Biochemist: How does an antibody grip a site where aromatic rings and a methionine lie among acidic and basic side chains? The target is protease synthase and sporulation negative regulatory protein PAI 1: MLLVVRKMEKDDVRNVREIAINSWENTYKSIIPEIIQRDFLDMAYNEVVLKNRLENSPFYIAELDGELIGFANFSNVKMDGAVELSAIYMKPGFESRGVGTMLLNRGIEELKPKRIYVSVETENTSGMNFYKARNFKFESEYDDNFNGHILKTTRLFLEQ

The starting antibody Fv is: VH: QVQLQESGPGLVKPSETLSLTCTVSGYSINKVVLWGWIRQPPGKGLEWIGSIFGGKFTSYNPSLKTRVTISVDTSKNQFSLKLSSVTAADTAVYYCARLLLDADYFPNIGSRGVAIWGQGTMVTVSS VL: QSALTQPPSASGSPGQSVTISCTGTSSGVVNLFYVSWYQQHPGKAPKLMIYEVIERPSGVPDRFSGSKSGNTASLTVSGLQAEDEADYYCSSYAGFLSVVFGGGTKLTVL

Predicted complex (target, then binder):
Amino acid sequence: MLLVVRKMEKDDVRNVREIAINSWENTYKSIIPEIIQRDFLDMAYNEVVLKNRLENSPFYIAELDGELIGFANFSNVKMDGAVELSAIYMKPGFESRGVGTMLLNRGIEELKPKRIYVSVETENTSGMNFYKARNFKFESEYDDNFNGHILKTTRLFLEQ
Amino acid sequence: QVQLQESGPGLVKPSETLSLTCTVSGYSINKVVLWGWIRQPPGKGLEWIGSIFGGKFTSYNPSLKTRVTISVDTSKNQFSLKLSSVTAADTAVYYCARLLLDADYFPNIGSRGVAIWGQGTMVTVSS
Amino acid sequence: QSALTQPPSASGSPGQSVTISCTGTSSGVVNLFYVSWYQQHPGKAPKLMIYEVIERPSGVPDRFSGSKSGNTASLTVSGLQAEDEADYYCSSYAGFLSVVFGGGTKLTVL
Repeated sequence: MLLVVRKMEKDDVRNVREIAINSWENTYKSIIPEIIQRDFLDMAYNEVVLKNRLENSPFYIAELDGELIGFANFSNVKMDGAVELSAIYMKPGFESRGVGTMLLNRGIEELKPKRIYVSVETENTSGMNFYKARNFKFESEYDDNFNGHILKTTRLFLEQ
Repeated sequence: QVQLQESGPGLVKPSETLSLTCTVSGYSINKVVLWGWIRQPPGKGLEWIGSIFGGKFTSYNPSLKTRVTISVDTSKNQFSLKLSSVTAADTAVYYCARLLLDADYFPNIGSRGVAIWGQGTMVTVSS
Repeated sequence: QSALTQPPSASGSPGQSVTISCTGTSSGVVNLFYVSWYQQHPGKAPKLMIYEVIERPSGVPDRFSGSKSGNTASLTVSGLQAEDEADYYCSSYAGFLSVVFGGGTKLTVL
């Protein structure tokens, strides 16, 4: 079995969208109402937006024997050396296999950031545990308002 | 060379609907971009009214939410503002705007500021 | 009123540096991580000077700089010039598709 992390390409757009849809259902089913999930996915993961994100930001995918099983999207490096980890998701059934760590490390190797920020829903226990296990530290907590739906959100950072 | 031009009546009677249009040139509005409306009463500060993304996803200032509608007309390359039941408190310069939006994941989709401002149009609500 | 508090005025002499603060209130204190600054001359539309706390658009002189510490963001104008006399507004991320503005600071060049 061959696990490879590479830069995303245009031909990956449809598969990345499918991973996002399935990962969101698995991760947020009890946290975020289905209508809110659908609206966000339609806004942020439609094919036109994904092509724009691919062309304008660092975007990596993970393959196992040629099948896309995960992805991560970072911001570009800011003037102070910081980046945002905008998204990291795995296909359901492939969590806790080191894929998330490989995606994170690929971004670190390519971007050479001084600091990485991430915002994660406070109730997303698996996401919180993933970041804490990789020495991300607490910065702040806030309520985010998504079209009337309030999500408690934790902001974390990792120094390099 | 993206340019934004507000148009509409400069005078609106109390209790009526304020209706403004922003014409976008140098850029296709059907691209996935965040558009918005901001106002400034005379001698006062800036107030965000609302935004629209992708022609259908809207968010409105809670203080105005029940009276505001923002919509897009892709065939005319325009977006619009309707503010119902106006009073003298709605007298202001109205700006249309292109807002900055980075491709972030939920929950961090929001404006990172205003990239491009229209010229502004004064709307007076006459009692 | 505004979730972001700015001093109503600031002043400095030509050549000096002036710092304008933007502080989150209790409702917005922890969300001050995407701050922008705008300059507005009388009768004109605002102009973006700083975004994402520190980033400067093309064409904005490097004597305009931004920073953040805790729940307070700052705009610093160094080498103050007469044309810097204007109103200055901050803004911050305010949730889904949203932005909130500070109350504004009138900068006077003495």

Structural biologist: It has to cover greasy surface without stranding polar groups. All structures and binding changes here are computed, not measured. HC and LC mark the antibody's heavy and light chains, unmarked residues are the target's, and numbering is sequential along each chain.

Biochemist: In round one, what does HC Asp104→Ile + HC Ile109→Pro do to binding?

Structural biologist: It strengthens predicted binding, so this becomes the parent sequence. In CDR-H3, HC Asp104 only grazes Glu84 and Ser86, whereas isoleucine settles against Phe40 and Met43, taking over from HC Ile109. The proline makes only glancing contacts. Removing an acid near Glu84 plausibly helps, but the mutations' effects can't be separated.

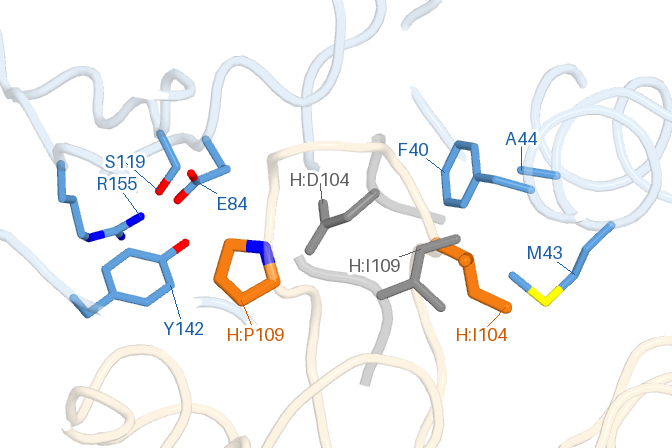
HC Asp104→Ile + HC Ile109→Pro near Phe40, Met43 and Glu84, with old side chains gray, new ones orange and target residues blue. Throughout, dashed lines are the polar contacts of just the one model drawn; the text goes by what most predictions agree on, which may be fewer bonds.

Biochemist: Does HC Tyr105→Ile + LC Ser27→Gln + LC Gly28→Asp gain or lose affinity?

Structural biologist: Neither, in the model, so the parent sequence stays. The CDR-H3 isoleucine keeps tyrosine's contact with Ser86 and adds Glu84, while both CDR-L1 positions lose their faint contacts. These small changes may cancel.

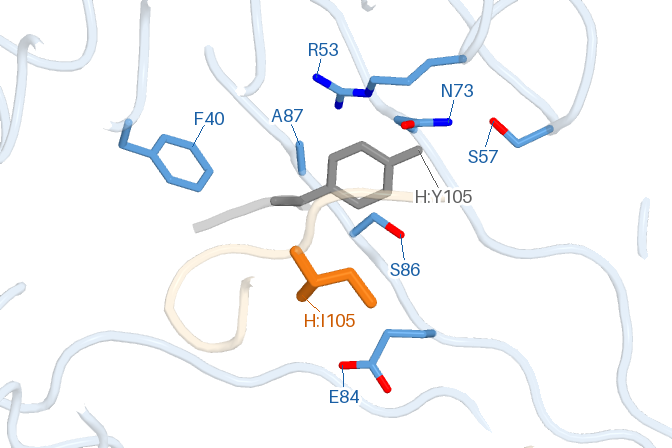
HC Tyr105→Ile beside Glu84 and Ser86.

Biochemist: Better, worse or a tie for HC Phe106→Ile + LC Ser27→Asn + LC Phe33→Ser?

Structural biologist: Worse, by prediction. HC Phe106 fills a hydrophobic pocket including Trp24, Tyr28, Phe40 and Phe146. Isoleucine keeps those but loses Ile32, Glu121, Leu151 and a backbone hydrogen bond to Tyr89. LC Ser33 trades ring packing against Tyr142 and Arg155 for a hydrogen bond to Arg155, and LC Asn27 finds no partner. Lost aromatic surface is the likely cost.

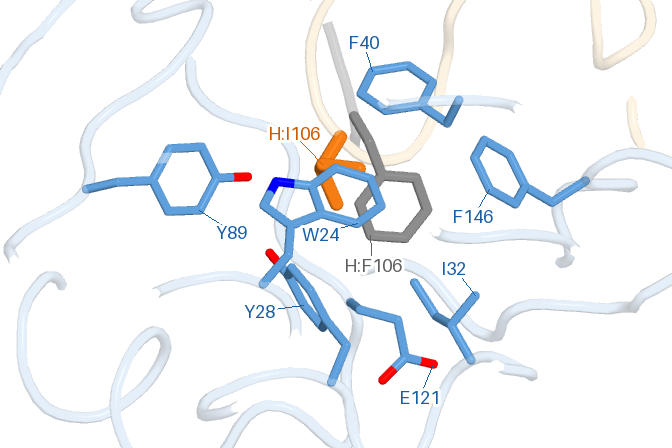
HC Phe106→Ile among Trp24, Tyr28, Ile32 and Phe40.

Biochemist: Does HC Phe106→Trp + LC Ala94→Val improve on the parent sequence?

Structural biologist: No, modelled binding declines. Tryptophan retains most pocket contacts and hydrogen-bonds to Asp144, but loses Glu121 and the Tyr89 bond. LC Val94 merely brushes Asp143, while its CDR-L3 neighbours LC Tyr93 and LC Leu97 lose packing. The extra bulk may unsettle the fit.

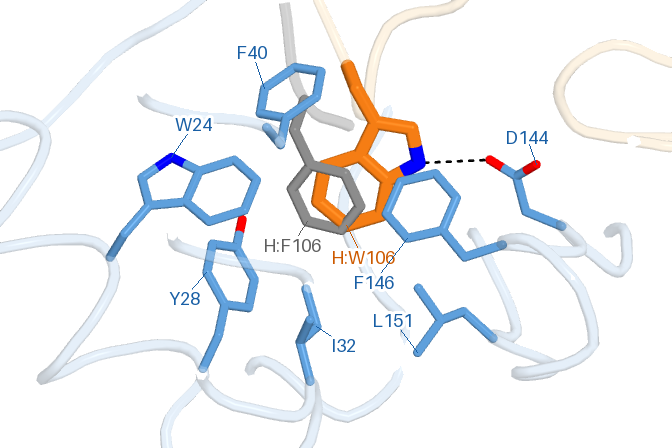
HC Phe106→Trp with Trp24, Phe40, Asp144 and Phe146.

Biochemist: Is HC Phe57→Met + LC Gly95→Ser + LC Leu97→Phe predicted to bind more strongly?

Structural biologist: No, it is expected to bind more weakly. In CDR-H2, HC Phe57 covers Asp42 and Met43, while methionine reaches only Met43. LC Ser95 leans on Asn145 and LC Phe97 keeps Met43, but LC Tyr93 lets go of Asp144. Either loss could matter.

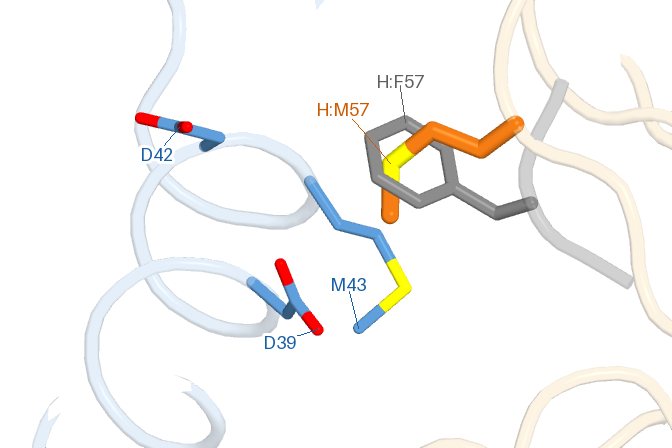
HC Phe57→Met near Asp42 and Met43.

Biochemist: Is it true that HC Ile104→Arg + LC Phe33→Asp + LC Ile54→Thr binds more poorly than the parent sequence?

Structural biologist: Yes, the prediction is weaker, and the antibody shifts. Arginine leaves Phe40 and Met43 for a polar patch that includes the like-charged Arg53. LC Asp33 forms a salt bridge with Arg155 but gives up Tyr142, and LC Thr54, in CDR-L2, loses packing against Met79 and Asp80. The new ion pair apparently can't repay all that.

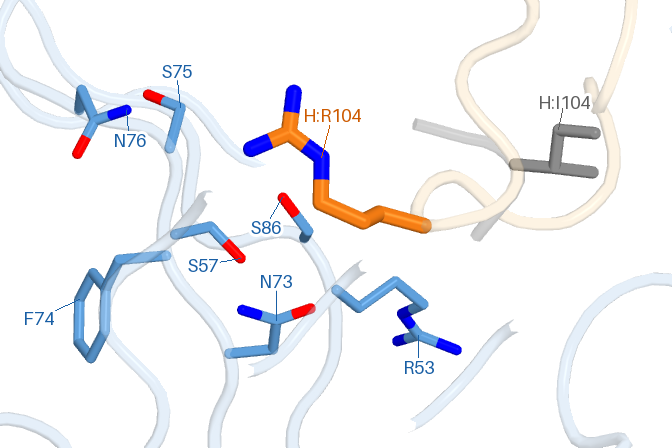
HC Ile104→Arg near Arg53, Asn73, Ser75 and Ser86.

Biochemist: What does HC Phe53→Leu + HC Asp102→Ser + LC Ser27→Gly do in round seven?

Structural biologist: It weakens predicted binding greatly. HC Phe53 in CDR-H2 spans Met43 and Val49, but leucine holds only Met43, which LC Leu97 releases. The other mutations remove faint contacts with Lys78 and Glu141. Thinner hydrophobic cover may contribute, though the contacts don't explain so large a drop.

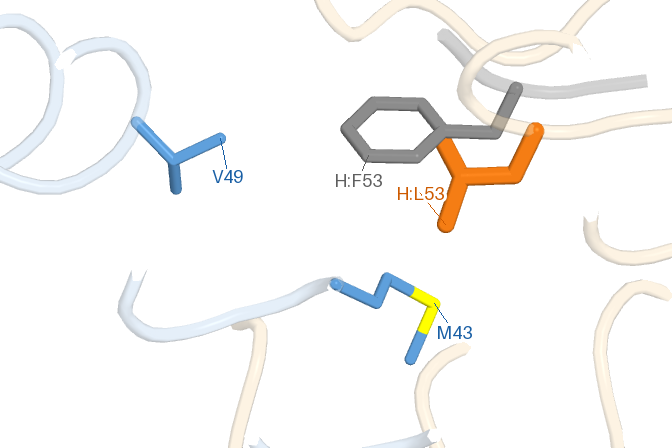
HC Phe53→Leu beside Met43 and Val49.

Biochemist: Is affinity gained or lost with HC Phe57→Trp + LC Glu55→Ser?

Structural biologist: Neither, as computed, so these aren't kept. Tryptophan covers Asp42 and Met43 as phenylalanine does, suggesting that either ring serves. LC Ser55 loses glutamate's hydrogen bond to the Met79 backbone, and LC Glu52 its salt bridge with Lys78, without evident net cost.

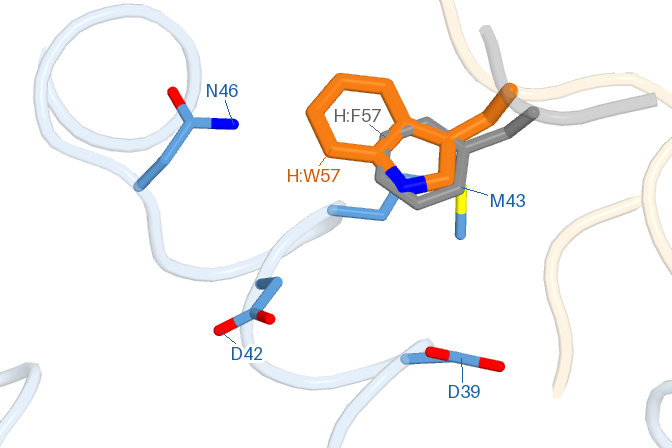
HC Phe57→Trp near Asp42, Met43 and Asn46.

Biochemist: How would you tag HC Phe57→Glu + LC Ser27→Tyr + LC Tyr93→Asn: better, worse or tie?

Structural biologist: Far worse in the prediction, with the antibody repositioned. None of the new side chains holds the target, so the ring over Asp42 and Met43 and the tyrosine's hydrogen bond to Asp144 both disappear. Asp39 and Asp42 may also repel the glutamate.

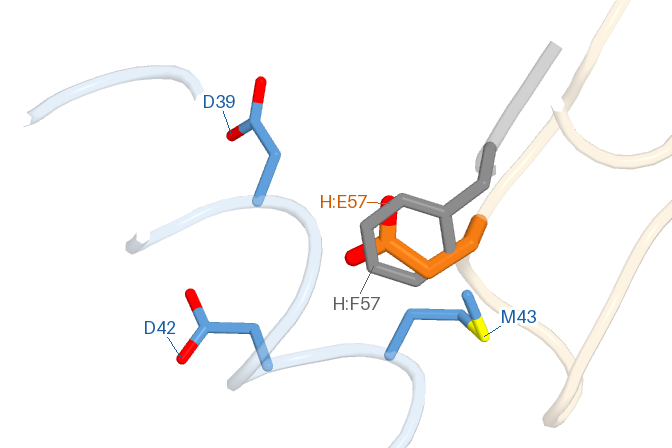
HC Phe57→Glu with Asp39, Asp42 and Met43.

Biochemist: Does LC Ile54→Thr + LC Phe96→Ser improve binding?

Structural biologist: No, computed binding declines. In CDR-L3, serine keeps the backbone bond to Asn145 and adds hydrogen bonds to Asn147, but forfeits the ring's contact with Phe146. Threonine only skims Met79 and Asp80. Hydrogen bonds must compete with water, so they may not replace the lost packing.

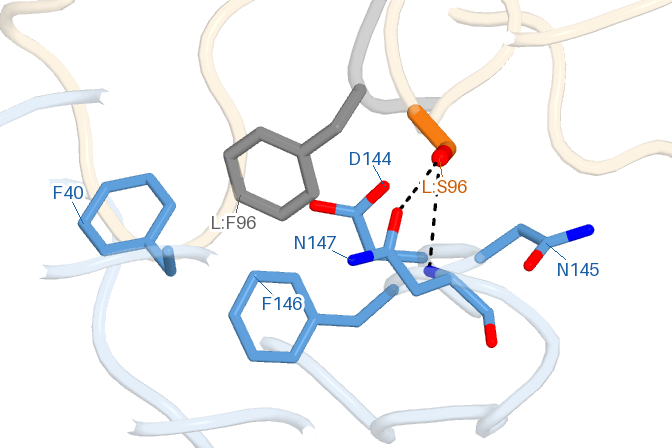
LC Phe96→Ser beside Asn145, Phe146 and Asn147.

Biochemist: Is HC Tyr105→Arg + LC Tyr34→His + LC Ile54→Tyr expected to bind more strongly?

Structural biologist: No, it is modelled as weaker. Arginine keeps Ser86, adds Glu84 and pairs with Asp144, while LC Tyr54 preserves isoleucine's contacts. However, LC His34 loses tyrosine's hydrogen bond to Glu84, HC Phe106 leaves Tyr28, and CDR-L3 loosens at Asp144 and Asn145. Those losses seem to outweigh the salt bridge.

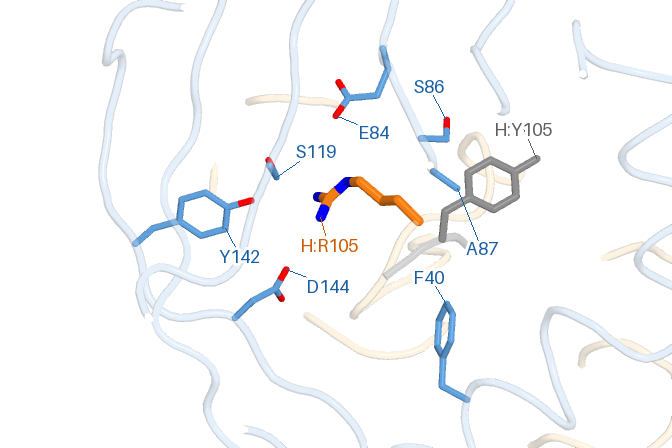
HC Tyr105→Arg near Glu84, Ser86 and Asp144.

Biochemist: Would it be fair to say HC Gly54→Leu + HC Ala103→Val + LC Asn31→His binds more poorly?

Structural biologist: No, predicted binding is stronger, and this becomes the parent sequence. LC His31 in CDR-L1 stays against Tyr142 and hydrogen-bonds to Asp144 instead of Ser140. From previously unengaged positions, HC Leu54 brushes Asn46 and Val49, and HC Val103 the patch around Asn73. The new bond, the added bulk or both could be responsible.

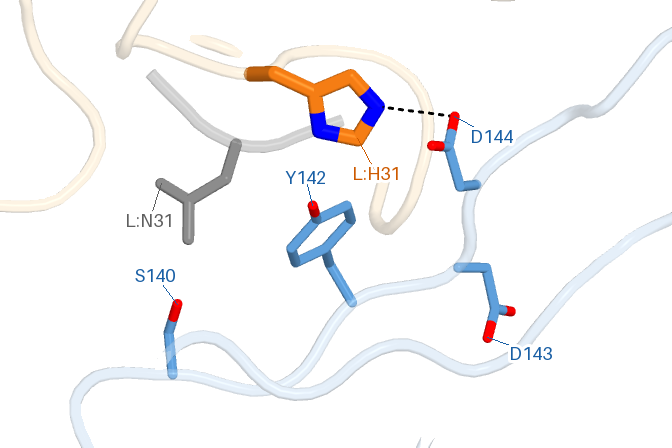
LC Asn31→His with Ser140, Tyr142 and Asp144.

Biochemist: What does LC Gly28→Trp + LC Glu55→Met + LC Leu97→Phe do to binding?

Structural biologist: It weakens it in the model. Tryptophan gains contact with Asp143, Asn145 and Ile150, and LC Phe97 retains Met43. Methionine stays on Met79 but loses Lys78 and the bond to the Met79 backbone. That bond also disappears in round eight's tie, so the cause is unclear.

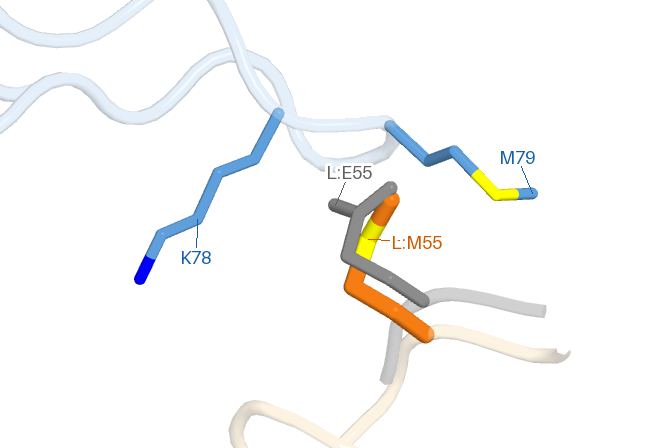
LC Glu55→Met beside Lys78 and Met79.

Biochemist: Does HC Ile104→Tyr + LC Ile54→Asn + LC Phe96→Met lose or gain affinity?

Structural biologist: It gains predicted affinity, and all three mutations are kept. Where isoleucine lies against Phe40 and Ala44, HC Tyr104 reaches Val49 and Arg53 and hydrogen-bonds to Asn52. LC Asn54 replaces packing with hydrogen bonds to Lys78 and Asp80. LC Met96 keeps Met43 and Asn147 but loses Phe146 and the Asn145 bond. Neutral polar groups may suit these mixed surfaces, though no mutation is tested alone.

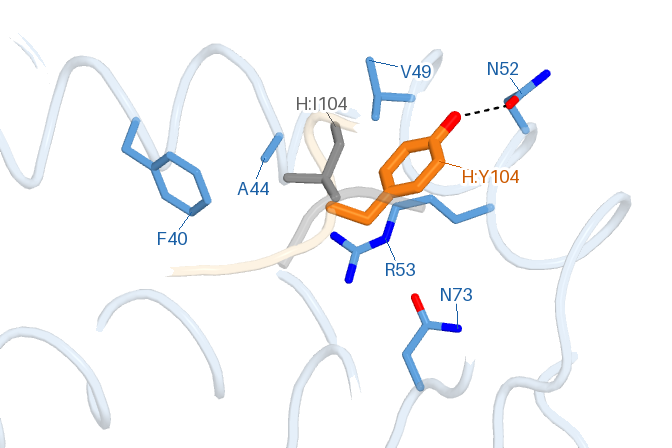
HC Ile104→Tyr with Phe40, Val49, Asn52 and Arg53.

Biochemist: Which design comes out best overall?

Structural biologist: That one, predicted to bind far better than the start, with a confidently modelled interface. It carries HC Leu54, HC Val103, HC Tyr104, HC Pro109, LC His31, LC Asn54 and LC Met96: VH: QVQLQESGPGLVKPSETLSLTCTVSGYSINKVVLWGWIRQPPGKGLEWIGSIFLGKFTSYNPSLKTRVTISVDTSKNQFSLKLSSVTAADTAVYYCARLLLDVYYFPNPGSRGVAIWGQGTMVTVSS VL: QSALTQPPSASGSPGQSVTISCTGTSSGVVHLFYVSWYQQHPGKAPKLMIYEVNERPSGVPDRFSGSKSGNTASLTVSGLQAEDEADYYCSSYAGMLSVVFGGGTKLTVL

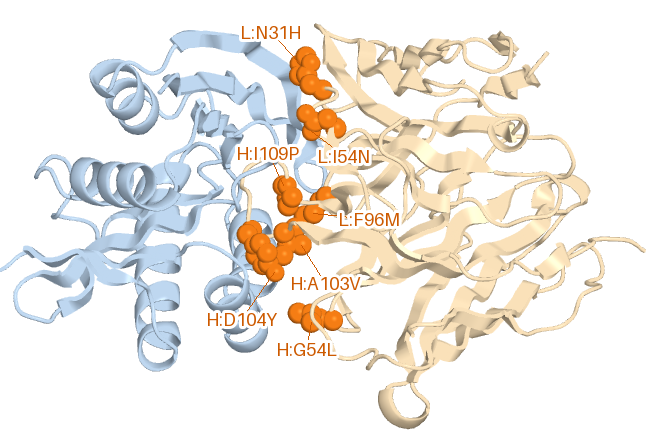
The final complex, with the target pale blue, the antibody pale orange and side chains that differ from the start as orange spheres.

Biochemist: So what does this target want from a binder?

Structural biologist: Every round combines mutations, so these are inferences. The predictions favor aromatic anchors: HC Phe106 in the Trp24 pocket, HC Phe53 across Met43 and Val49, phenylalanine or tryptophan at HC 57, LC Phe33 against Tyr142 and Arg155, and LC Tyr93 at Asp144. Around them, they favor hydrogen-bonding side chains such as HC Tyr104, LC His31 and LC Asn54, with a hydrophobic residue at LC 96.

They disfavor shrinking those anchors, enlarging HC Phe106, putting charge at HC 104 or an acid at HC 57, and buying a salt bridge at the expense of established packing.